Questions on a minibinder for a BolA family regulator

A histidine on a helix of our target, a bacterial BolA family transcriptional regulator, sits amid a site that also holds more histidines, two arginines and an exposed strand. Against that site we set a 65-residue minibinder. Every structure and binding effect here is predicted by computation, and none is measured.

Target sequence: MSIRVEMEQRLNAAFAPTELEVVDDSNSHIGHAGHDGSGESHFNVRIRSAAFKGKSRVQQHRAVHQALGDIVPRIHALALDIGCV

Starting binder: REKIYMGFLSDEQIEAFMNAKSKEELLRLIRKILWNNRDDLGLTEEEVKEDSEWLADLFWAAQQR

Structure prediction before any mutation:
Amino acid sequence: MSIRVEMEQRLNAAFAPTELEVVDDSNSHIGHAGHDGSGESHFNVRIRSAAFKGKSRVQQHRAVHQALGDIVPRIHALALDIGCV
Amino acid sequence: REKIYMGFLSDEQIEAFMNAKSKEELLRLIRKILWNNRDDLGLTEEEVKEDSEWLADLFWAAQQR
């Protein structure tokens, strides 16, 4: 199972989002130190969910990191675009 | 090194976190940012303390990997 699909499954389960896009953006970082060119190393996530209502921007990021759990140390870079509906 | 990007942090702030020489220095940098911007971030004083500790743990672990 790809890291992208694992991320989608965990985020769907945790937040039931109305918008979810997980993009493997590894090609835009080719040639950076520590990058092996394998793909599945740089991820951009766009997520929108009512579950984020009432949370500060920092707490929204914290909740997403908690849902992703052990995926985070398995990737090289993670960028989050989080919002409520 | 692993990179973590957040919409409330600039690239320069993230770079400073990844270059911090100790976890104590990292926590001090983060706490200053969250405190100075707490109104815009919607944070209480308690949340500044708690979230700064979480962010310090997160970025320190990323720096060590």
């Amino acid at each position: 199972m790809s890291i992208r699909v694992e991320m989608e499954q965990r985020l769907n389960a945790a937040f039931a989002p109305t918008e979810l896009e997980v993009v493997d953006d590894s090609n835009s970082h080719i040639g950076h130190a520590g990058h092996d060119g394998s793909g599945e190393s740089h991820f951009n996530v766009r997520i929108r969910s009512a579950a984020f209502k009432g949370k500060s921007r920092v707490q929204q990021h914290r909740a997403v990191h908690q849902a992703l759990g052990d995926i985070v140390p398995r990737i090289h870079a993670l960028a989050l675009d989080i919002g409520c509906v | 090194r692993e990179k973590i990007y957040m919409g409330f942090l600039s690239d320069e702030q993230i770079e400073a976190f990844m270059n911090a020489k100790s976890k104590e220095e990292l926590l001090r940098l983060i706490r200053k940012i969250l405190w100075n911007n707490r109104d815009d971030l919607g944070l209480t004083e308690e949340e500044v303390k708690e979230d700064s500790e979480w962010l310090a743990d997160l970025f320190w672990a990323a720096q060590q990997r």

That histidine is the target's His61. The binder's first strand pairs with the target's strand at Leu78, while the following loop and the binder's third helix face the target helix running through Arg57 and His65. Mutations are always in the binder.

Q: Glutamate 2, in the opening loop, rests against target His76. Does changing glutamate 2 to leucine improve predicted binding?

A: Yes, and this mutant becomes the current lead. Leu2 keeps that contact and adds target Val72 and Ile75, nonpolar neighbours that probably suit leucine better than a charged side chain.

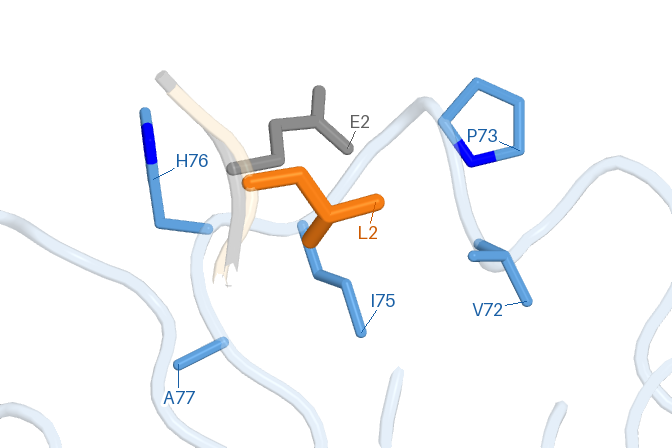
Glutamate 2 to leucine, with the old side chain gray, the new one orange, and target residues including Val72, Ile75 and His76 blue. Throughout, dashed lines are the polar contacts of just the one model drawn; a bond that most other predictions lack is treated as absent in the text.

Q: Leu2 now meets those three target residues, and Leu55 in the third helix grazes target Val58. If we change leucine 2 to alanine and leucine 55 to valine, does the modelled grip loosen?

A: Yes, greatly, and no reliable bound arrangement emerges. Both side chains shrink, which may cost nonpolar packing, but we cannot apportion the blame.

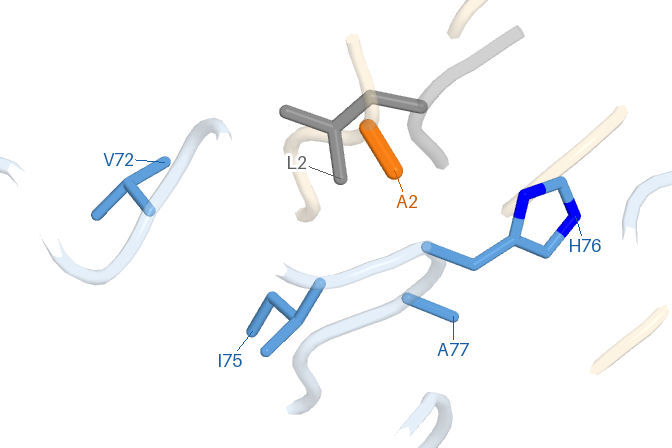
Leucine 2 to alanine, beside target Val72, Ile75 and His76.

Q: Asp51, in the third helix, touches target Val58, hydrogen-bonds to Gln59 and forms a salt bridge with Arg62. With aspartate 51 changed to asparagine, is predicted binding tighter or looser?

A: Neither; it roughly matches the current lead, which we keep. Asn51 still touches Val58 and hydrogen-bonds to Arg62, suggesting that a neutral polar group can stand in for the charge.

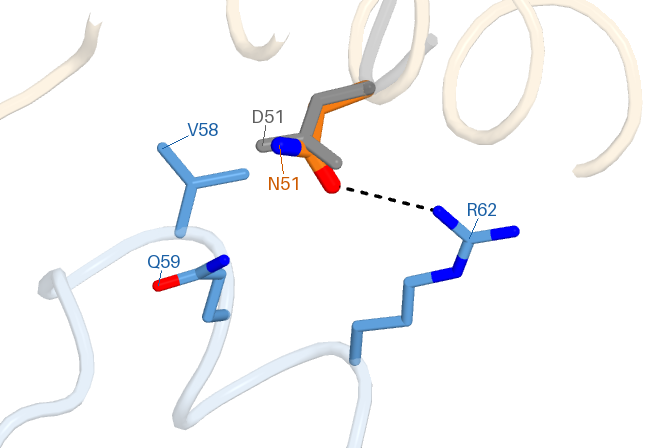
Aspartate 51 to asparagine, with target Val58, Gln59 and Arg62.

Q: In the binder's strand, Ile4 contacts target His65, while Tyr5 pairs with target Leu78 and touches Ala79. True or false: changing isoleucine 4 to leucine and tyrosine 5 to lysine outperforms the current lead in predicted binding.

A: True, and both mutations carry forward. Leu4 only brushes the target, but Lys5 adds backbone pairing with target Leu80, and binder Met6 meets His65. Longer strand pairing may explain the gain, though neither mutation is tested alone.

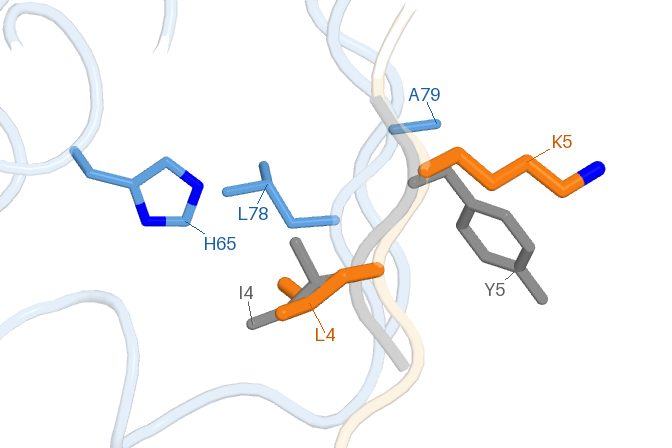
Isoleucine 4 to leucine and tyrosine 5 to lysine, with target His65, Leu78 and Ala79.

Q: The backbone of loop residue Gly7 hydrogen-bonds to target Arg57 and His61, and Leu58 in the third helix leans on target His65. Does changing glycine 7 to serine and leucine 58 to glutamate improve computed binding?

A: No, it falls sharply. Ser7 keeps only the His61 bond, Glu58 scarcely reaches the target, and the pairing with Leu80 goes. Crowding in the loop or a charge replacing a nonpolar contact could be responsible.

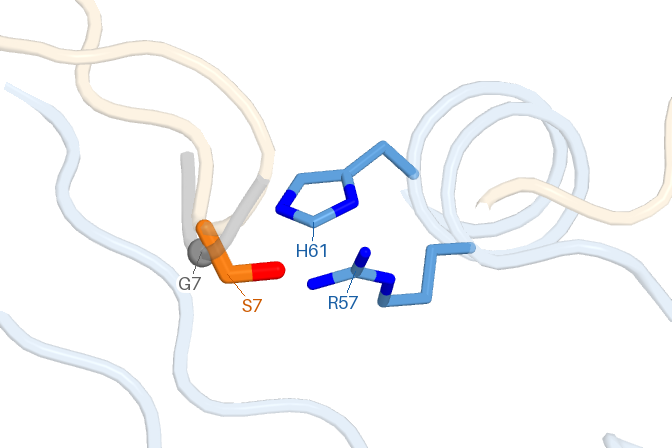
Glycine 7 to serine, with target Arg57 and His61.

Q: The binder's terminal Arg65 touches target Pro73 and hydrogen-bonds to the backbone of Val72, Pro73 and Ile75. If we change arginine 65 to methionine, does the predicted grip loosen?

A: Yes, it loosens. Met65 still touches Pro73 but makes none of those bonds, presumably because its side chain has no hydrogen-bond donor.

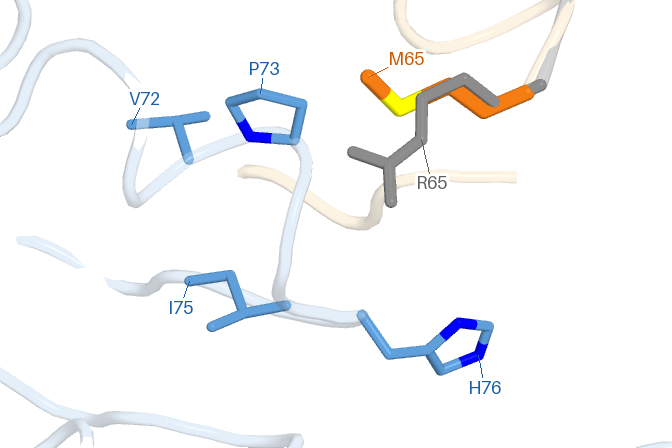
Arginine 65 to methionine, with target Val72, Pro73 and Ile75.

Q: In the current lead, Leu2 lies against target Ile75 and His76. With leucine 2 changed to tryptophan, is modelled binding tighter or looser?

A: Much looser. Trp2 touches target Val72, Pro73 and His76 and bonds to the Ile75 backbone, while binder Arg65 loses its bond to Val72. These contacts do not readily explain so large a drop; the ring may be too bulky.

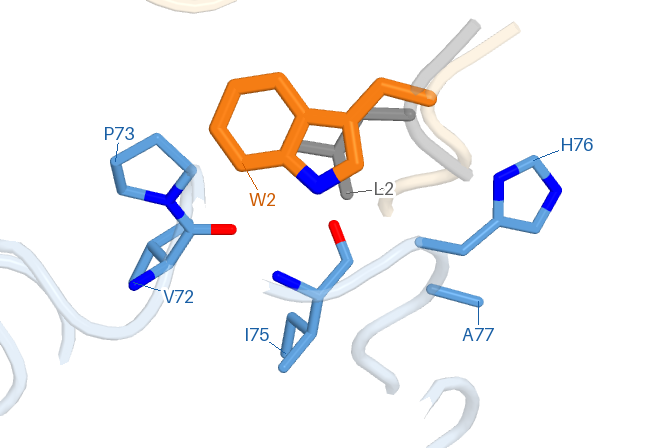
Leucine 2 to tryptophan, with target Val72, Pro73, Ile75 and His76.

Q: Trp54, in the third helix, spans target His61, Arg62 and His65. True or false: changing tryptophan 54 to tyrosine beats the current lead.

A: False; it is predicted to bind far worse. Tyr54 meets target Val58 and Arg62 but neither histidine, and binder Gly7 loses both its bonds. The larger indole probably covers the histidines and steadies the nearby loop.

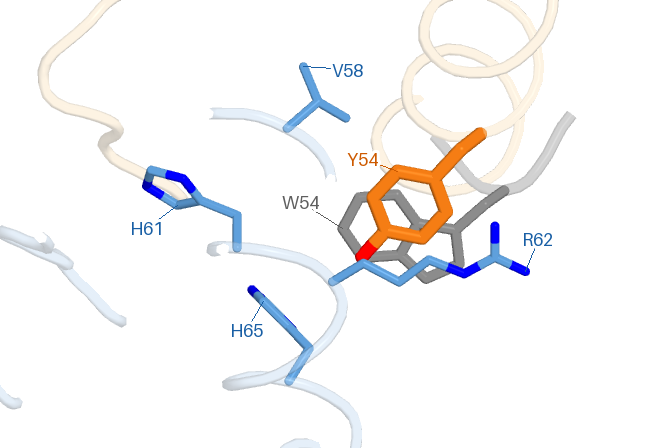
Tryptophan 54 to tyrosine, with target Val58, His61, Arg62 and His65.

Q: Return to Arg65, bonded to the target backbone at Val72, Pro73 and Ile75. Does changing arginine 65 to glutamine improve predicted binding?

A: Yes, and this becomes the current lead. Gln65 touches Pro73 and keeps the bonds to Pro73 and Ile75. Unlike methionine it can donate hydrogen bonds, which seems to matter, though the contacts do not explain its edge over arginine.

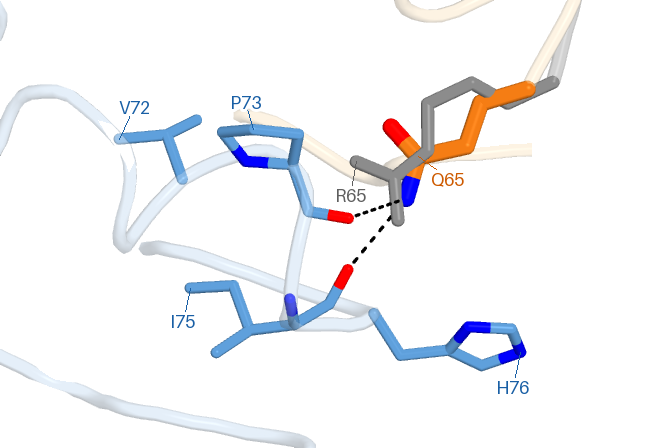
Arginine 65 to glutamine, with target Val72, Pro73 and Ile75.

Q: Asp51 still engages target Val58, Gln59 and Arg62. If we change aspartate 51 to proline, is the binder expected to lose grip?

A: Yes, a great deal. Pro51 retains only the Val58 contact. It cannot hydrogen-bond to Arg62 as asparagine does, and it probably strains the helix too.

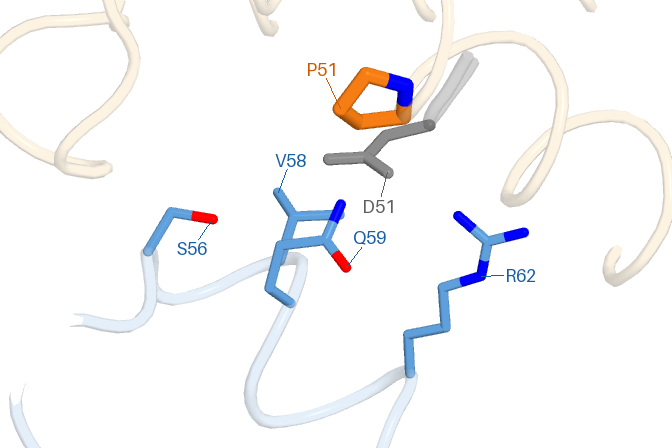
Aspartate 51 to proline, with target Val58, Gln59 and Arg62.

Q: Leu2 touches target Ile75, His76 and Ala77, strand residue Lys3 pairs with target His76 and Leu78, and loop residue Leu43 meets target Val58. We change leucine 2 to methionine, lysine 3 to glutamate and leucine 43 to methionine. Is predicted binding tighter or looser?

A: Tighter, and all three join the current lead. Met2 contacts target Val72, Ile75 and His76, Glu3 and Met43 keep the old partners, and binder Leu41 gains packing and a backbone bond with target Arg57. Flexible methionines may fit more closely, but no single mutation can claim the credit.

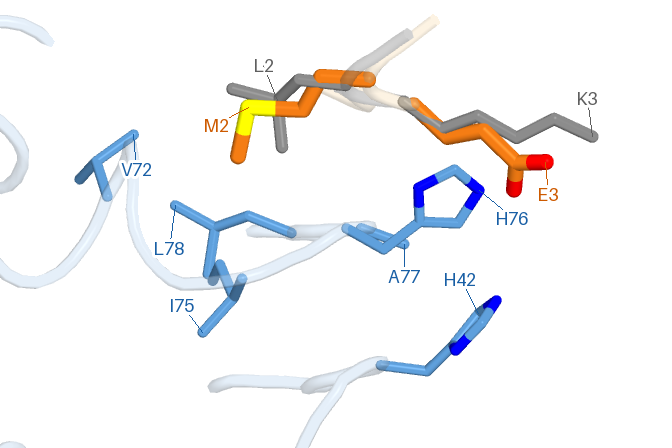
Leucine 2 to methionine and lysine 3 to glutamate, with target Val72, Ile75, His76, Ala77 and Leu78.

Q: Loop residue Phe8 nestles against target Arg57, Val58 and His61, and Glu50 in the third helix skims target Arg62. True or false: changing phenylalanine 8 to isoleucine and glutamate 50 to tryptophan outperforms the current lead.

A: False; predicted binding is far worse, with no convincing placement on the target. Losing the ring is a plausible cause, though the added tryptophan may also interfere.

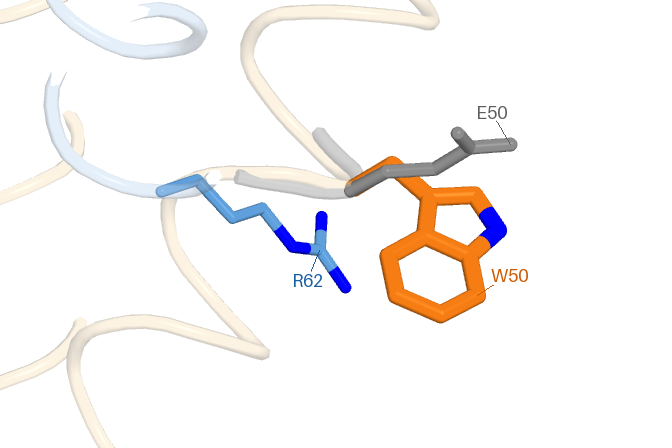
Glutamate 50 to tryptophan near target Arg62, with the mutant overlaid on the earlier pose.

Q: Gly7 bonds through its backbone to target Arg57 and His61. Does changing glycine 7 to isoleucine improve computed binding?

A: No, it drops steeply, and the complex cannot be modelled with confidence. Taken with the serine mutant, this suggests the loop needs glycine's small size or backbone freedom.

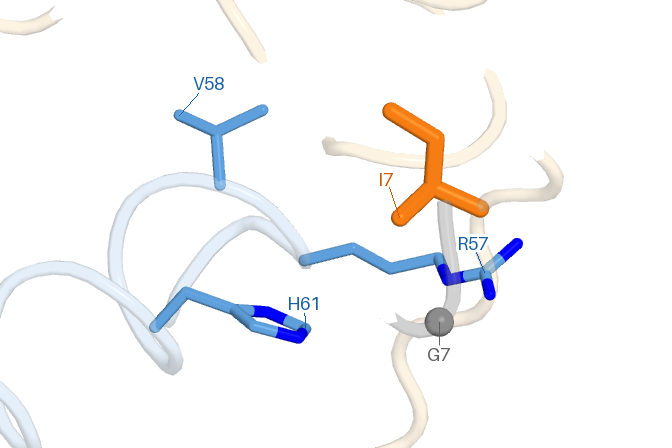
Glycine 7 to isoleucine, overlaid on the earlier pose beside target Arg57, Val58 and His61.

Q: Leu4 brushes target His65 and Leu78, and Leu41 in the second helix holds target Arg57. If we change leucine 4 to glutamate and leucine 41 to glutamate, does the modelled grip weaken?

A: Yes, severely. Glu4 hydrogen-bonds to His65 and Glu41 forms a salt bridge with Arg57, yet binder Met6 and Gly7 lose target His65 and His61, respectively. The new polar bonds may not repay the cost of taking charges out of water.

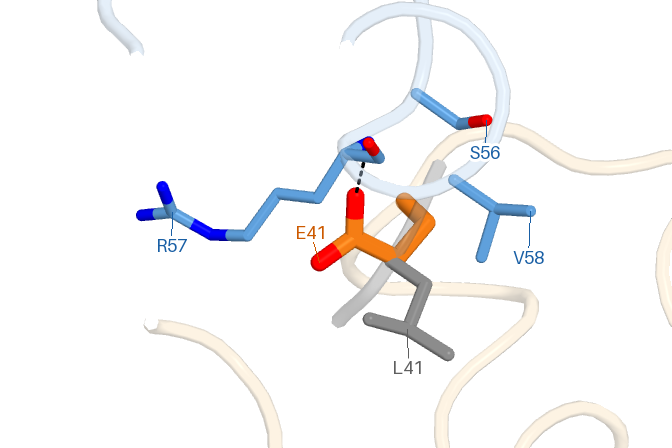
Leucine 41 to glutamate, with target Ser56, Arg57 and Val58.

Q: Loop residue Gly42 grazes target Ser56; in the third helix, Glu47 grazes target Ser56 and Gln59, and Glu50 target Arg62. We change glycine 42 to serine, glutamate 47 to phenylalanine and glutamate 50 to leucine. Is predicted binding tighter or looser?

A: Far looser. The binder shifts, none of the new residues holds a lasting target contact, and its Met6, Gly7 and Phe8 each lose a partner. Residues at the rim may help position the rest.

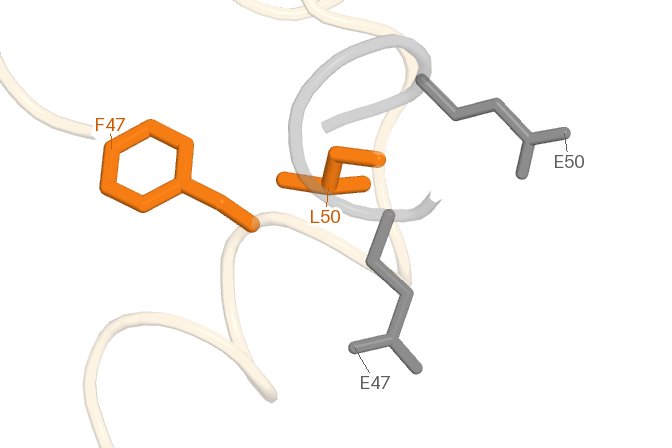
Glutamate 47 to phenylalanine and glutamate 50 to leucine, with the earlier binder overlaid on the mutant's pose.

Q: Recall Phe8, against target Arg57, Val58 and His61. True or false: changing phenylalanine 8 to histidine beats the current lead.

A: False; predicted binding falls far short, and no dependable pose is found. Histidine is aromatic but smaller and more polar, so this spot likely prefers a nonpolar ring.

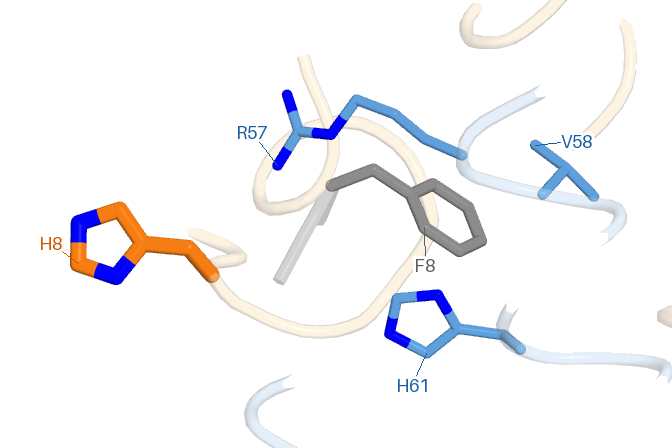
Phenylalanine 8 to histidine, overlaid on the earlier pose beside target Arg57, Val58 and His61.

Q: Leu58 rests on target His65. Does changing leucine 58 to tyrosine improve predicted binding?

A: No, it is much worse. Tyr58 touches His65 and adds a hydrogen bond to it, but binder Met6 loses that histidine and Gly7 loses target His61. The larger ring may displace the loop.

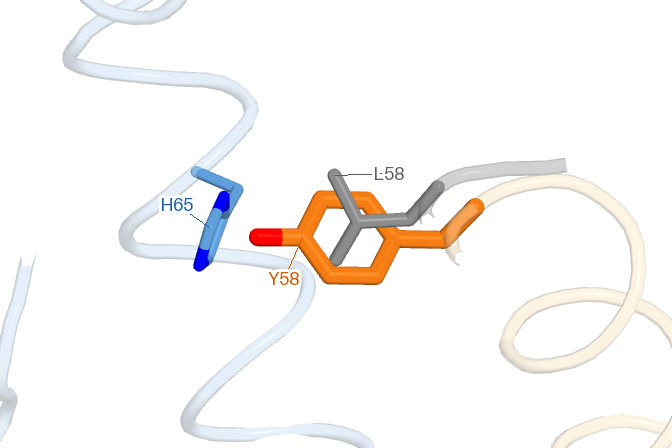
Leucine 58 to tyrosine, with target His65.

Q: Trp54 still covers target His61, Arg62 and His65. If we change tryptophan 54 to tyrosine in this newer lead, does the computed grip loosen?

A: Yes, again by a wide margin. Tyr54 keeps only Arg62, and binder Met6 and Gly7 lose their histidine contacts. The same result in two backgrounds strengthens the case for the indole.

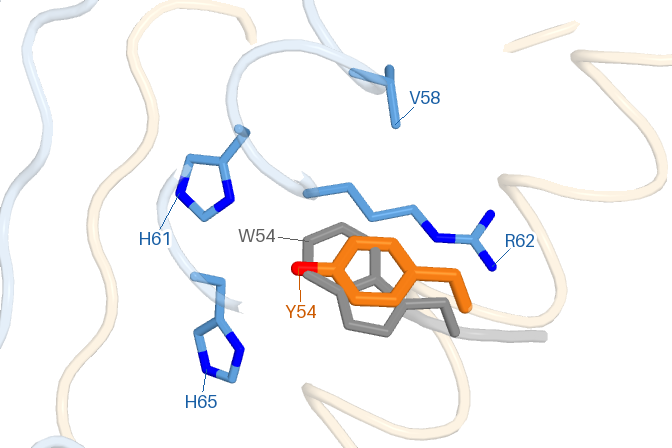
Tryptophan 54 to tyrosine, beside target Val58, His61, Arg62 and His65.

The best design overall carries Met2, Glu3, Leu4, Lys5, Met43 and Gln65, and is predicted to bind far better than the start, with a confidently modelled interface.

Final binder: RMELKMGFLSDEQIEAFMNAKSKEELLRLIRKILWNNRDDLGMTEEEVKEDSEWLADLFWAAQQQ

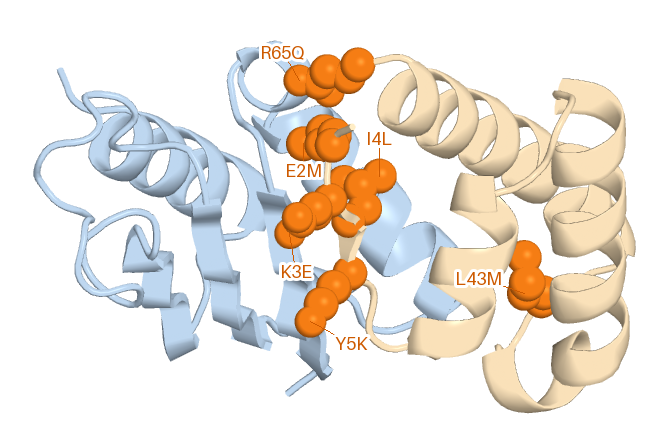
The whole final complex, with the target pale blue, the binder pale orange and side chains that differ from the start as orange spheres.

What does this target want from a binder? Along its strand, the predictions favor backbone pairing from His76 to Leu80, supplied by binder positions 3 and 5. Near target Ile75, they favor a medium-sized nonpolar side chain at position 2 and a hydrogen-bond donor, best of those tried glutamine, at 65. Over the target helix, they favor the binder's Gly7, Phe8, Trp54 and Leu58, with Met6 against target His65 and aspartate or asparagine at 51 facing target Arg62.

They argue against tryptophan at 2, a bulky residue at 7, histidine at 8, proline at 51 and tyrosine at 54 or 58. Glutamates at 4 and 41 and nonpolar replacements at the rim also fare badly, though only combinations are tested. Above all, they suggest avoiding any new contact that comes at the expense of the binder loop lying against the target's His61 and His65.